# Minibinder variants against a Rhodospirillales PAS domain-containing protein

An arginine stands out in the binding site of this target, a PAS domain-containing protein from Rhodospirillales. It projects from a helix and places a positive charge beside a nonpolar patch of proline, leucine and valine side chains. The binder facing it is a helical miniprotein of 83 residues. All structures and binding outcomes here are computed, and none is measured.

Target sequence: MVLFFYKAVWMMKQGYNRLIELEFLDDCPENIQAFYDYWNSKRSGRSMPSRSDLDPVEMKSFLSSVILVDVEHEPLNFLYRLVGTKEVDARGFDPTGLNVSEGSFGTSVEDVLANYKIVSEKKCPVYDKEGVSSETSPLRQGDAILLPLSDDDETVNMVIAFTDYINLR

Starting binder sequence: MSARTLRRLARNVVMRNKGSSDETILELLYDEVIAYGRSQGEDVDALTEEFQEMLREALYDLVRFMRDYLEENEAEEEEAELQ

Modelled complex:
């Protein structure tokens, strides 16, 4: 019994870096899991789906908390492309068209940029547990997931992010 | 309403009104959704103002993301046809 679990964990650590990064799915909120599952279902054997693979009607329940970011390369830059209304409300302004460094609000621009850099460079999901927090608003506390998009399965050209806001009671 | 029907309504309104503002497309899509609900026997006149506003807010996000989605699909289709 213990040997089976030990071997499975060992195999995941040795050859499946993305599975190790995906261990957050075991303990994440249901909405984060659902958003990841949708993105994953669109990969169709690729490492990443494209923007055109993600149908907004299929995603309609997520859209208000979704952020779509353009990724530019050489130099690496992140531009807010489209920001759902709940994300706008949480910030108090619509950052569409701004660089992430200019339109990010909260405690650490460096941490936000690091998440986008990791997703874009490593082409893998990033889960930021309690990455959105606010001492003044319960709608601004939540977990975020960032997922890469690519048109050629090689270069990340967009990042799609979703925040599952946790209401404080 | 089914996802297939909503996709058809949203796609059609966006495609027919590409030069319009998101707010204009929102009101057109809202009218289409209400008309569809009426055609299916829903008592649309009993909808509260609060529900109507909630519906508009949800459709607003859908309009913006649908417009972006369709622009990406059209660009990819055009590139494929040229190859």

That arginine is target R51. In the starting model it meets F65, D68 and E72 on binder helix 3, which supplies most of the interface, while helix 1 reaches the target between D55 and K60. Each variant is made from, and compared with, the working design, meaning the best sequence up to that point.

## 1. R64F

Replacing R64 in binder helix 3 with phenylalanine is predicted to weaken binding greatly. The arginine lies against target L82 and hydrogen bonds to the backbone of V83, whereas the ring only grazes L82 and T85. Phenylalanine has no side-chain donor, so it probably gives up a polar anchor for little packing in return. R64 stays.

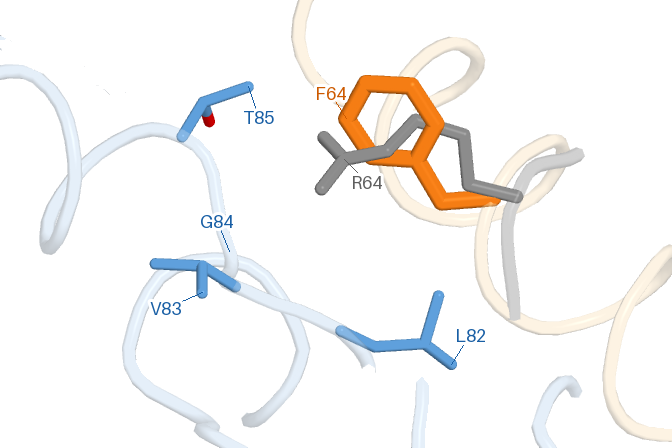
R64F near target L82, V83, G84 and T85, with the old side chain in gray, the new one in orange and target residues in blue. Throughout, dashed lines are the polar contacts of just the one model drawn; a bond that most other predictions lack is treated as absent in the text.

## 2. F65M

With methionine in place of F65 in helix 3, computed binding goes down. The phenylalanine rests on target L63, V66, L82 and G84, and its backbone hydrogen bonds to R51. Methionine keeps that bond, still touches L63 and L82, and leans toward R51 and P56, but leaves V66 and G84. Binder D68 also loses touch with target L82. A flexible chain seems to fill this patch less well than a flat ring, and F65 is retained.

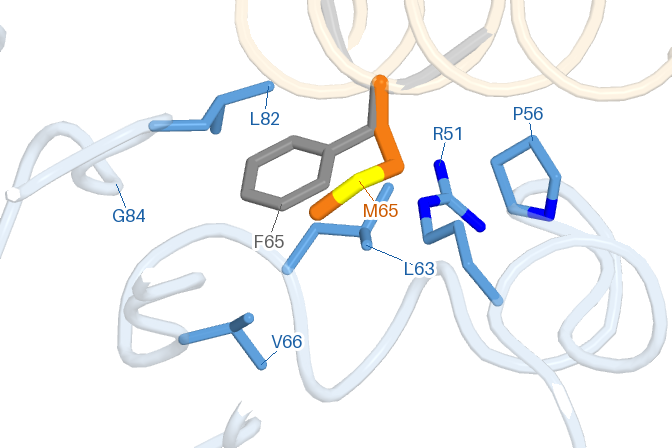
F65M among target R51, P56, L63, V66, L82 and G84.

## 3. F65G

Glycine at binder position 65 is computed to be highly unfavorable. The variant cannot be placed reliably on the target, so its contacts are unknown. Removing the ring would leave target L63, V66 and L82 less covered, and glycine may also loosen the helix. The working design is unchanged.

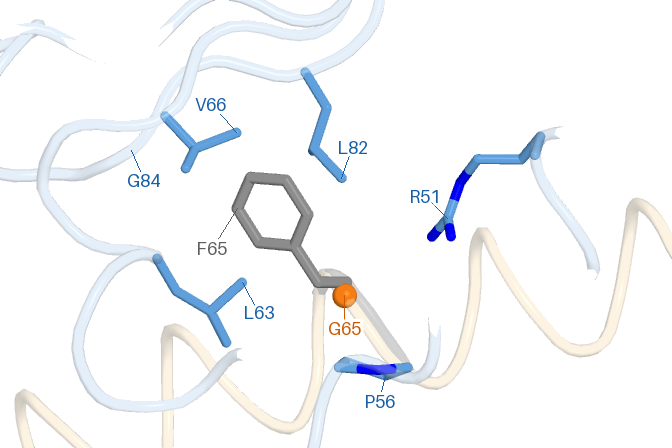
F65G laid onto the working design's pose, with target R51, P56, L63, V66, L82 and G84.

## 4. L62N and D68M

Together, L62N and D68M in helix 3 are predicted to diminish binding sharply, and no dependable complex emerges. In the working design, L62 sits against target P56, V57 and L63, while D68 forms salt bridges with target R51 and R81. The pair puts a polar group on a nonpolar surface and removes a charge that complements the arginines. Either could be responsible, and neither is kept.

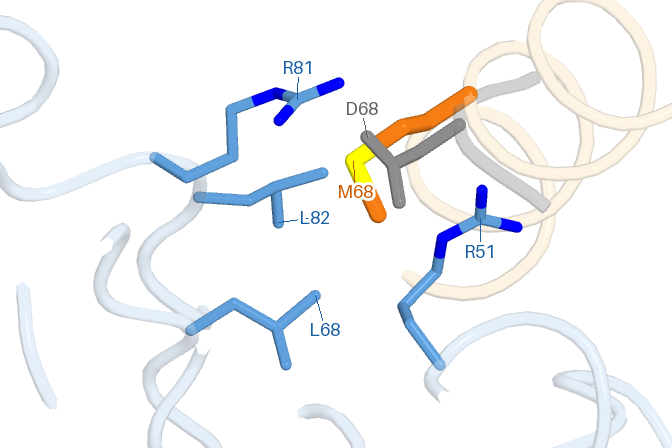
The D68M change beside target R51, L68, R81 and L82.

## 5. N73K

Exchanging N73 in helix 3 for lysine is predicted to strengthen binding. Asparagine scarcely reaches S52 in a target loop, but the longer lysine settles against it. That added reach may explain the gain, even though binder R64 loses its contact with target L82. N73K joins the working design.

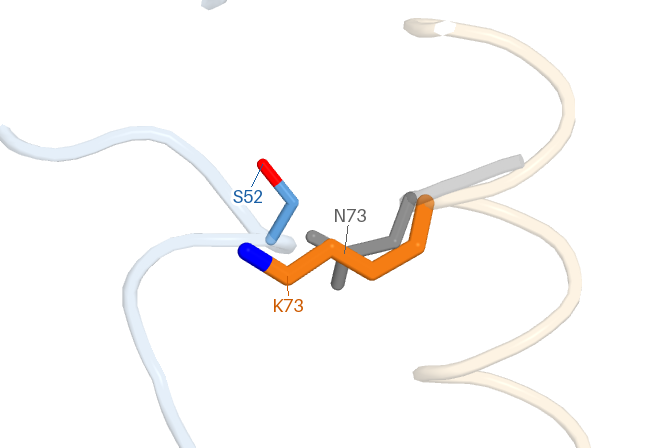
N73K next to target S52.

## 6. Y69N

Predicted binding is weaker when Y69 in helix 3 becomes asparagine. Tyrosine spreads across the target loop at S52, L54, D55 and P56, while asparagine reaches only P56. Elsewhere, binder M66 comes away from target P56 and binder R64 regains target L82. The loop appears to need a broad side chain to cover it, so Y69 remains.

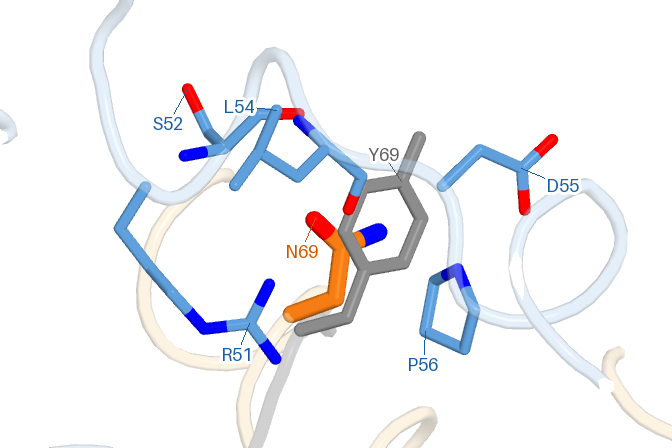
Y69N against target R51, S52, L54, D55 and P56.

## 7. E72V and A75L

Computed binding goes down steeply with E72V and A75L, both in helix 3. The variant has no trustworthy placement. Before the change, E72 lies along target R51 and forms a salt bridge with R81, although it is also near the like charge of target D151. A75 has no lasting target contact. Losing the salt bridge is a plausible cause, but its effect cannot be separated from that of the added leucine. Both changes are dropped.

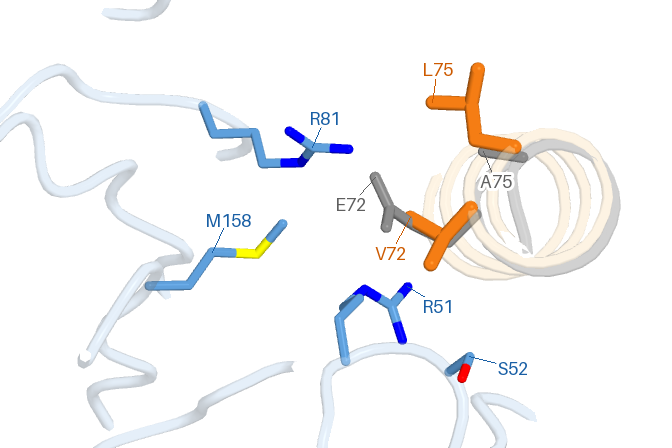
E72V and A75L overlaid on the working design's pose, with target R51, S52, R81 and M158.

## 8. F65W and E76Y

Combining F65W with E76Y in helix 3 makes predicted binding much weaker and leaves the binder's position uncertain. In the working design, F65 touches target L63, V66, L68 and L82, and E76 hydrogen bonds to target S52. Tryptophan may be too bulky for the space that phenylalanine occupies, though the tyrosine could also contribute. The pair is set aside.

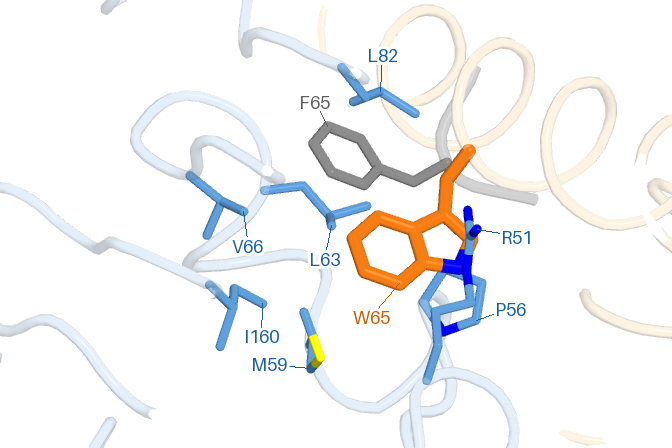
The F65W change among target R51, P56, M59, L63, V66, L82 and I160.

## 9. A3Q and R7L

The helix 1 changes A3Q and R7L are computed to be unfavorable. A3 only brushes target V57, whereas glutamine rests on it and hydrogen bonds to target K60. Leucine at position 7 keeps the V57 contact but loses the arginine's salt bridges to target D55 and E58. Binder L6 also leaves V57, and binder R64 regains target L82. The lost charge pairing may outweigh what glutamine adds, but neither change is tested alone. A3 and R7 stay.

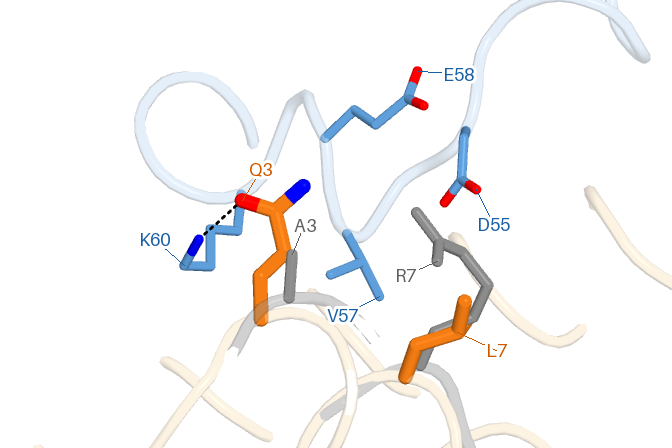
R7L and A3Q facing target D55, V57, E58 and K60.

## 10. D61L and F65L

Leucines at both D61 and F65 in helix 3 are predicted to weaken binding severely, with no reliable bound arrangement. D61 normally touches target L63, S64 and T85 and hydrogen bonds to the side chain and backbone of T85. Leucine cannot make those bonds, and at position 65 it offers less surface than the ring. The share of each loss is unknown, and the working design takes neither change.

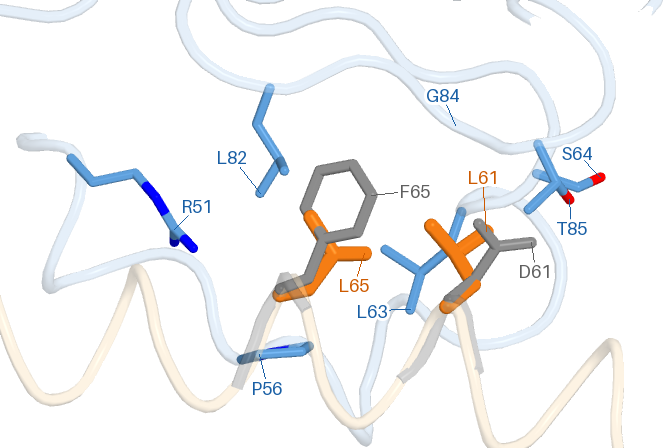
F65L and D61L laid onto the working design's pose, with target R51, P56, L63, S64, L82, G84 and T85.

## 11. E57R

Reversing the charge at binder position 57 with E57R is predicted to boost binding. The glutamate in helix 3 has no steady partner on the target, while arginine forms a salt bridge with D89 on a target helix. Binder R64 also returns to target L82. A long, positive side chain apparently extends the interface to an acidic residue that glutamate could not use. E57R is carried forward alongside N73K.

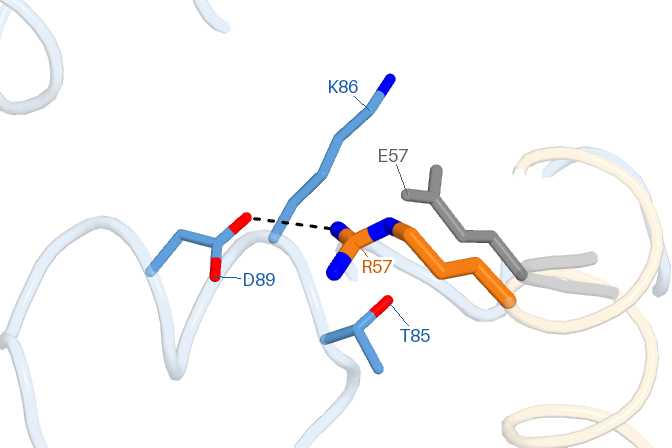
E57R near target T85, K86 and D89.

## 12. F65Q

When binder F65 becomes glutamine, computed binding falls a long way, and the model settles on no convincing complex. The ring had covered target L63, V66 and L82. Burying an amide among these nonpolar side chains is likely to be costly, which would fit the milder loss with the similarly flexible but nonpolar methionine. The working design keeps F65.

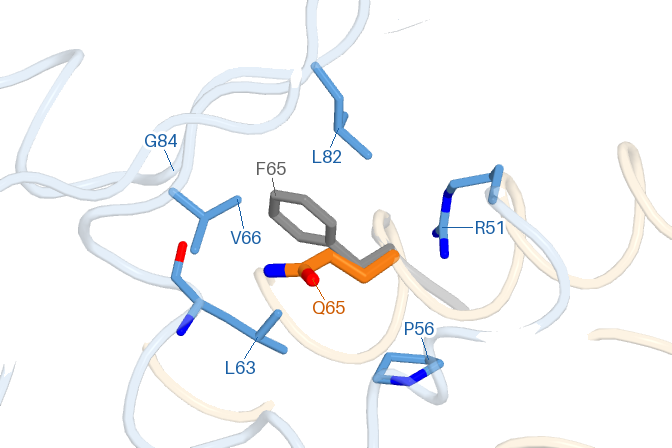
F65Q superimposed on the working design's pose, with target R51, P56, L63, V66, L82 and G84.

## 13. D68W

Tryptophan in place of binder D68 is computed to be strongly unfavorable. The ring touches target R51, L68, R81, L82 and M158, but the aspartate's salt bridges to R51 and R81 are gone. Binder F65 gains target L68 while losing its backbone hydrogen bond to R51, binder E72 picks up a salt bridge to R51, and binder M66 leaves target P56. Broader contact does not seem to compensate for a compact negative charge at the arginines. D68 is retained.

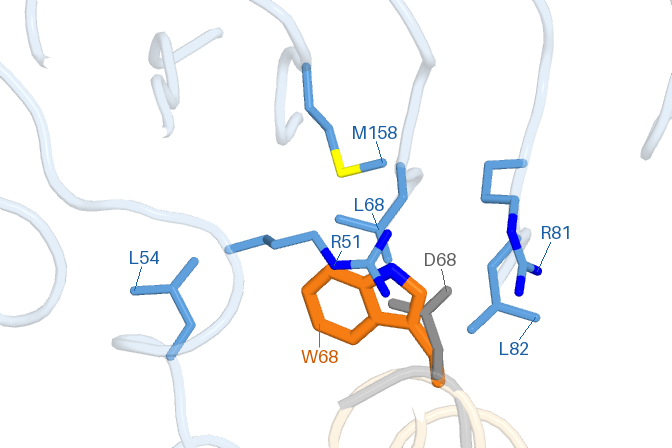
D68W among target R51, L54, L68, R81, L82 and M158.

## 14. L26T and L59A

Predicted binding is stronger with L26T in helix 2 and L59A in helix 3. Neither position has a steady target contact before or after, so the contacts do not explain the result. An effect on how the binder's helices fit together is possible, but neither change can be credited alone. Both enter the working design.

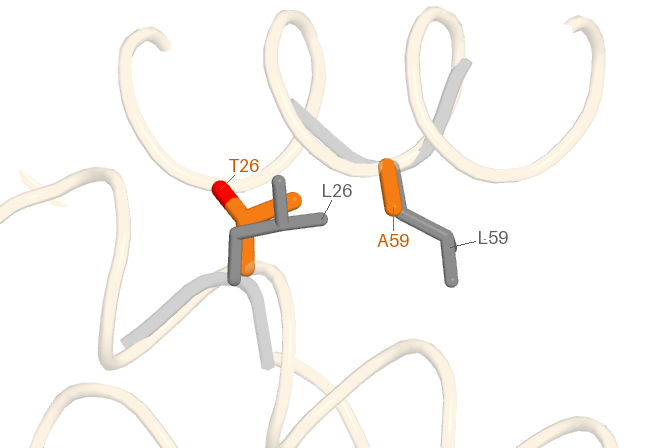
L26T and L59A in the binder, with no target residue close enough to be drawn.

## 15. D61A

Trimming binder D61 to alanine is predicted to diminish binding. Alanine still touches target L63 but loses S64 and T85, including the hydrogen bonds to T85. Binder R64 gains a salt bridge with target D94 and a hydrogen bond to T96, apparently too little to make up the difference. This suggests that the aspartate's polar contacts matter, and D61 stays.

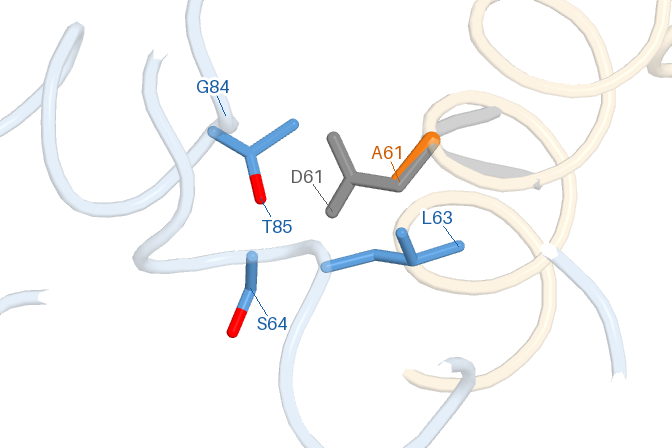
D61A beside target L63, S64, G84 and T85.

## 16. F65G

Made in the current working design, F65G is again predicted to weaken binding greatly. Here the ring lies on target P56, L63, V66 and L82, and without it the binder has no well-defined placement. The changes adopted since variant 3 do not appear to offset its removal, so glycine is not kept.

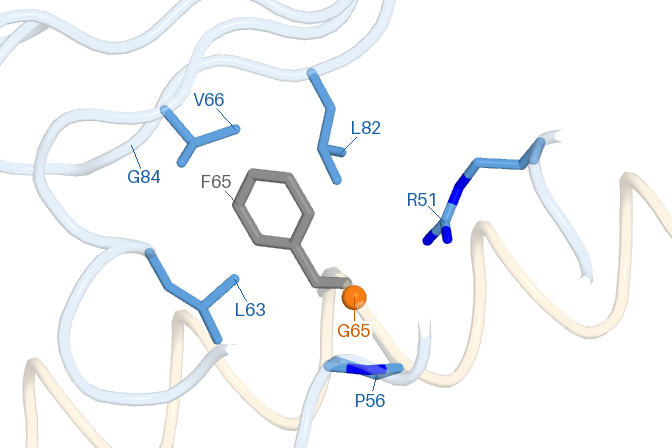
F65G laid onto the current working design's pose, with target R51, P56, L63, V66, L82 and G84.

## 17. E76P

Proline at binder position 76 leaves computed binding about the same. The glutamate hydrogen bonds to target S52, while proline makes no persistent contact. That bond seems to contribute little, and a proline this late in helix 3 may spare the main binding surface. With no clear gain, E76 remains.

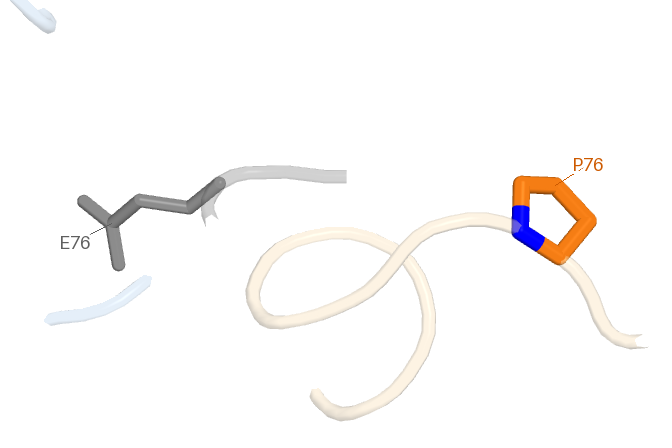
E76P with the earlier binder laid onto the new pose and no target residue near enough to be drawn.

## The resulting design

The best design overall is variant 14, which carries L26T, E57R, L59A and N73K. Its predicted binding is far stronger than that of the starting design, and its interface is modelled with confidence.

Final binder sequence: MSARTLRRLARNVVMRNKGSSDETITELLYDEVIAYGRSQGEDVDALTEEFQEMLRRAAYDLVRFMRDYLEEKEAEEEEAELQ

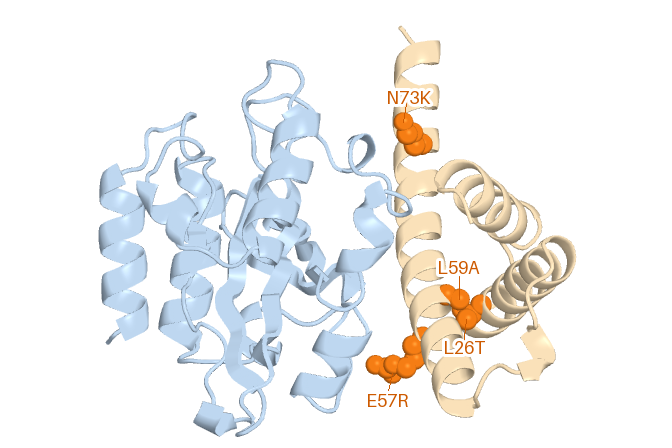
The whole final complex, with the target in pale blue, the binder in pale orange and side chains that differ from the start as orange spheres.

## What this target wants from a binder

The predictions favor a helix with a nonpolar center and well-matched polar residues around it. At the center, binder position 65 does best as phenylalanine, covering target P56, L63, V66 and L82. Binder Y69 supplies a broad ring for the target loop from S52 to P56. Binder L62 and M66 add nonpolar contact, though neither is varied alone.

Around this center, the models prefer aspartate at binder position 68 for target R51 and R81, aspartate at 61 for target T85, and arginine at 64 for the backbone of target V83. At the edges they favor arginine at 57 for target D89 and lysine at 73 against target S52. Paired changes give less direct support for keeping binder E72 near target R81 and binder R7 near target D55 and E58. Away from the interface, binder T26 and A59 are favored as a pair, while position 76 tolerates the loss of its hydrogen bond.

The predictions argue against removing the ring at binder position 65 or making that residue polar, against shortening Y69, and against trading the salt bridges and hydrogen bonds around the center for nonpolar side chains, even ones that touch more of the target.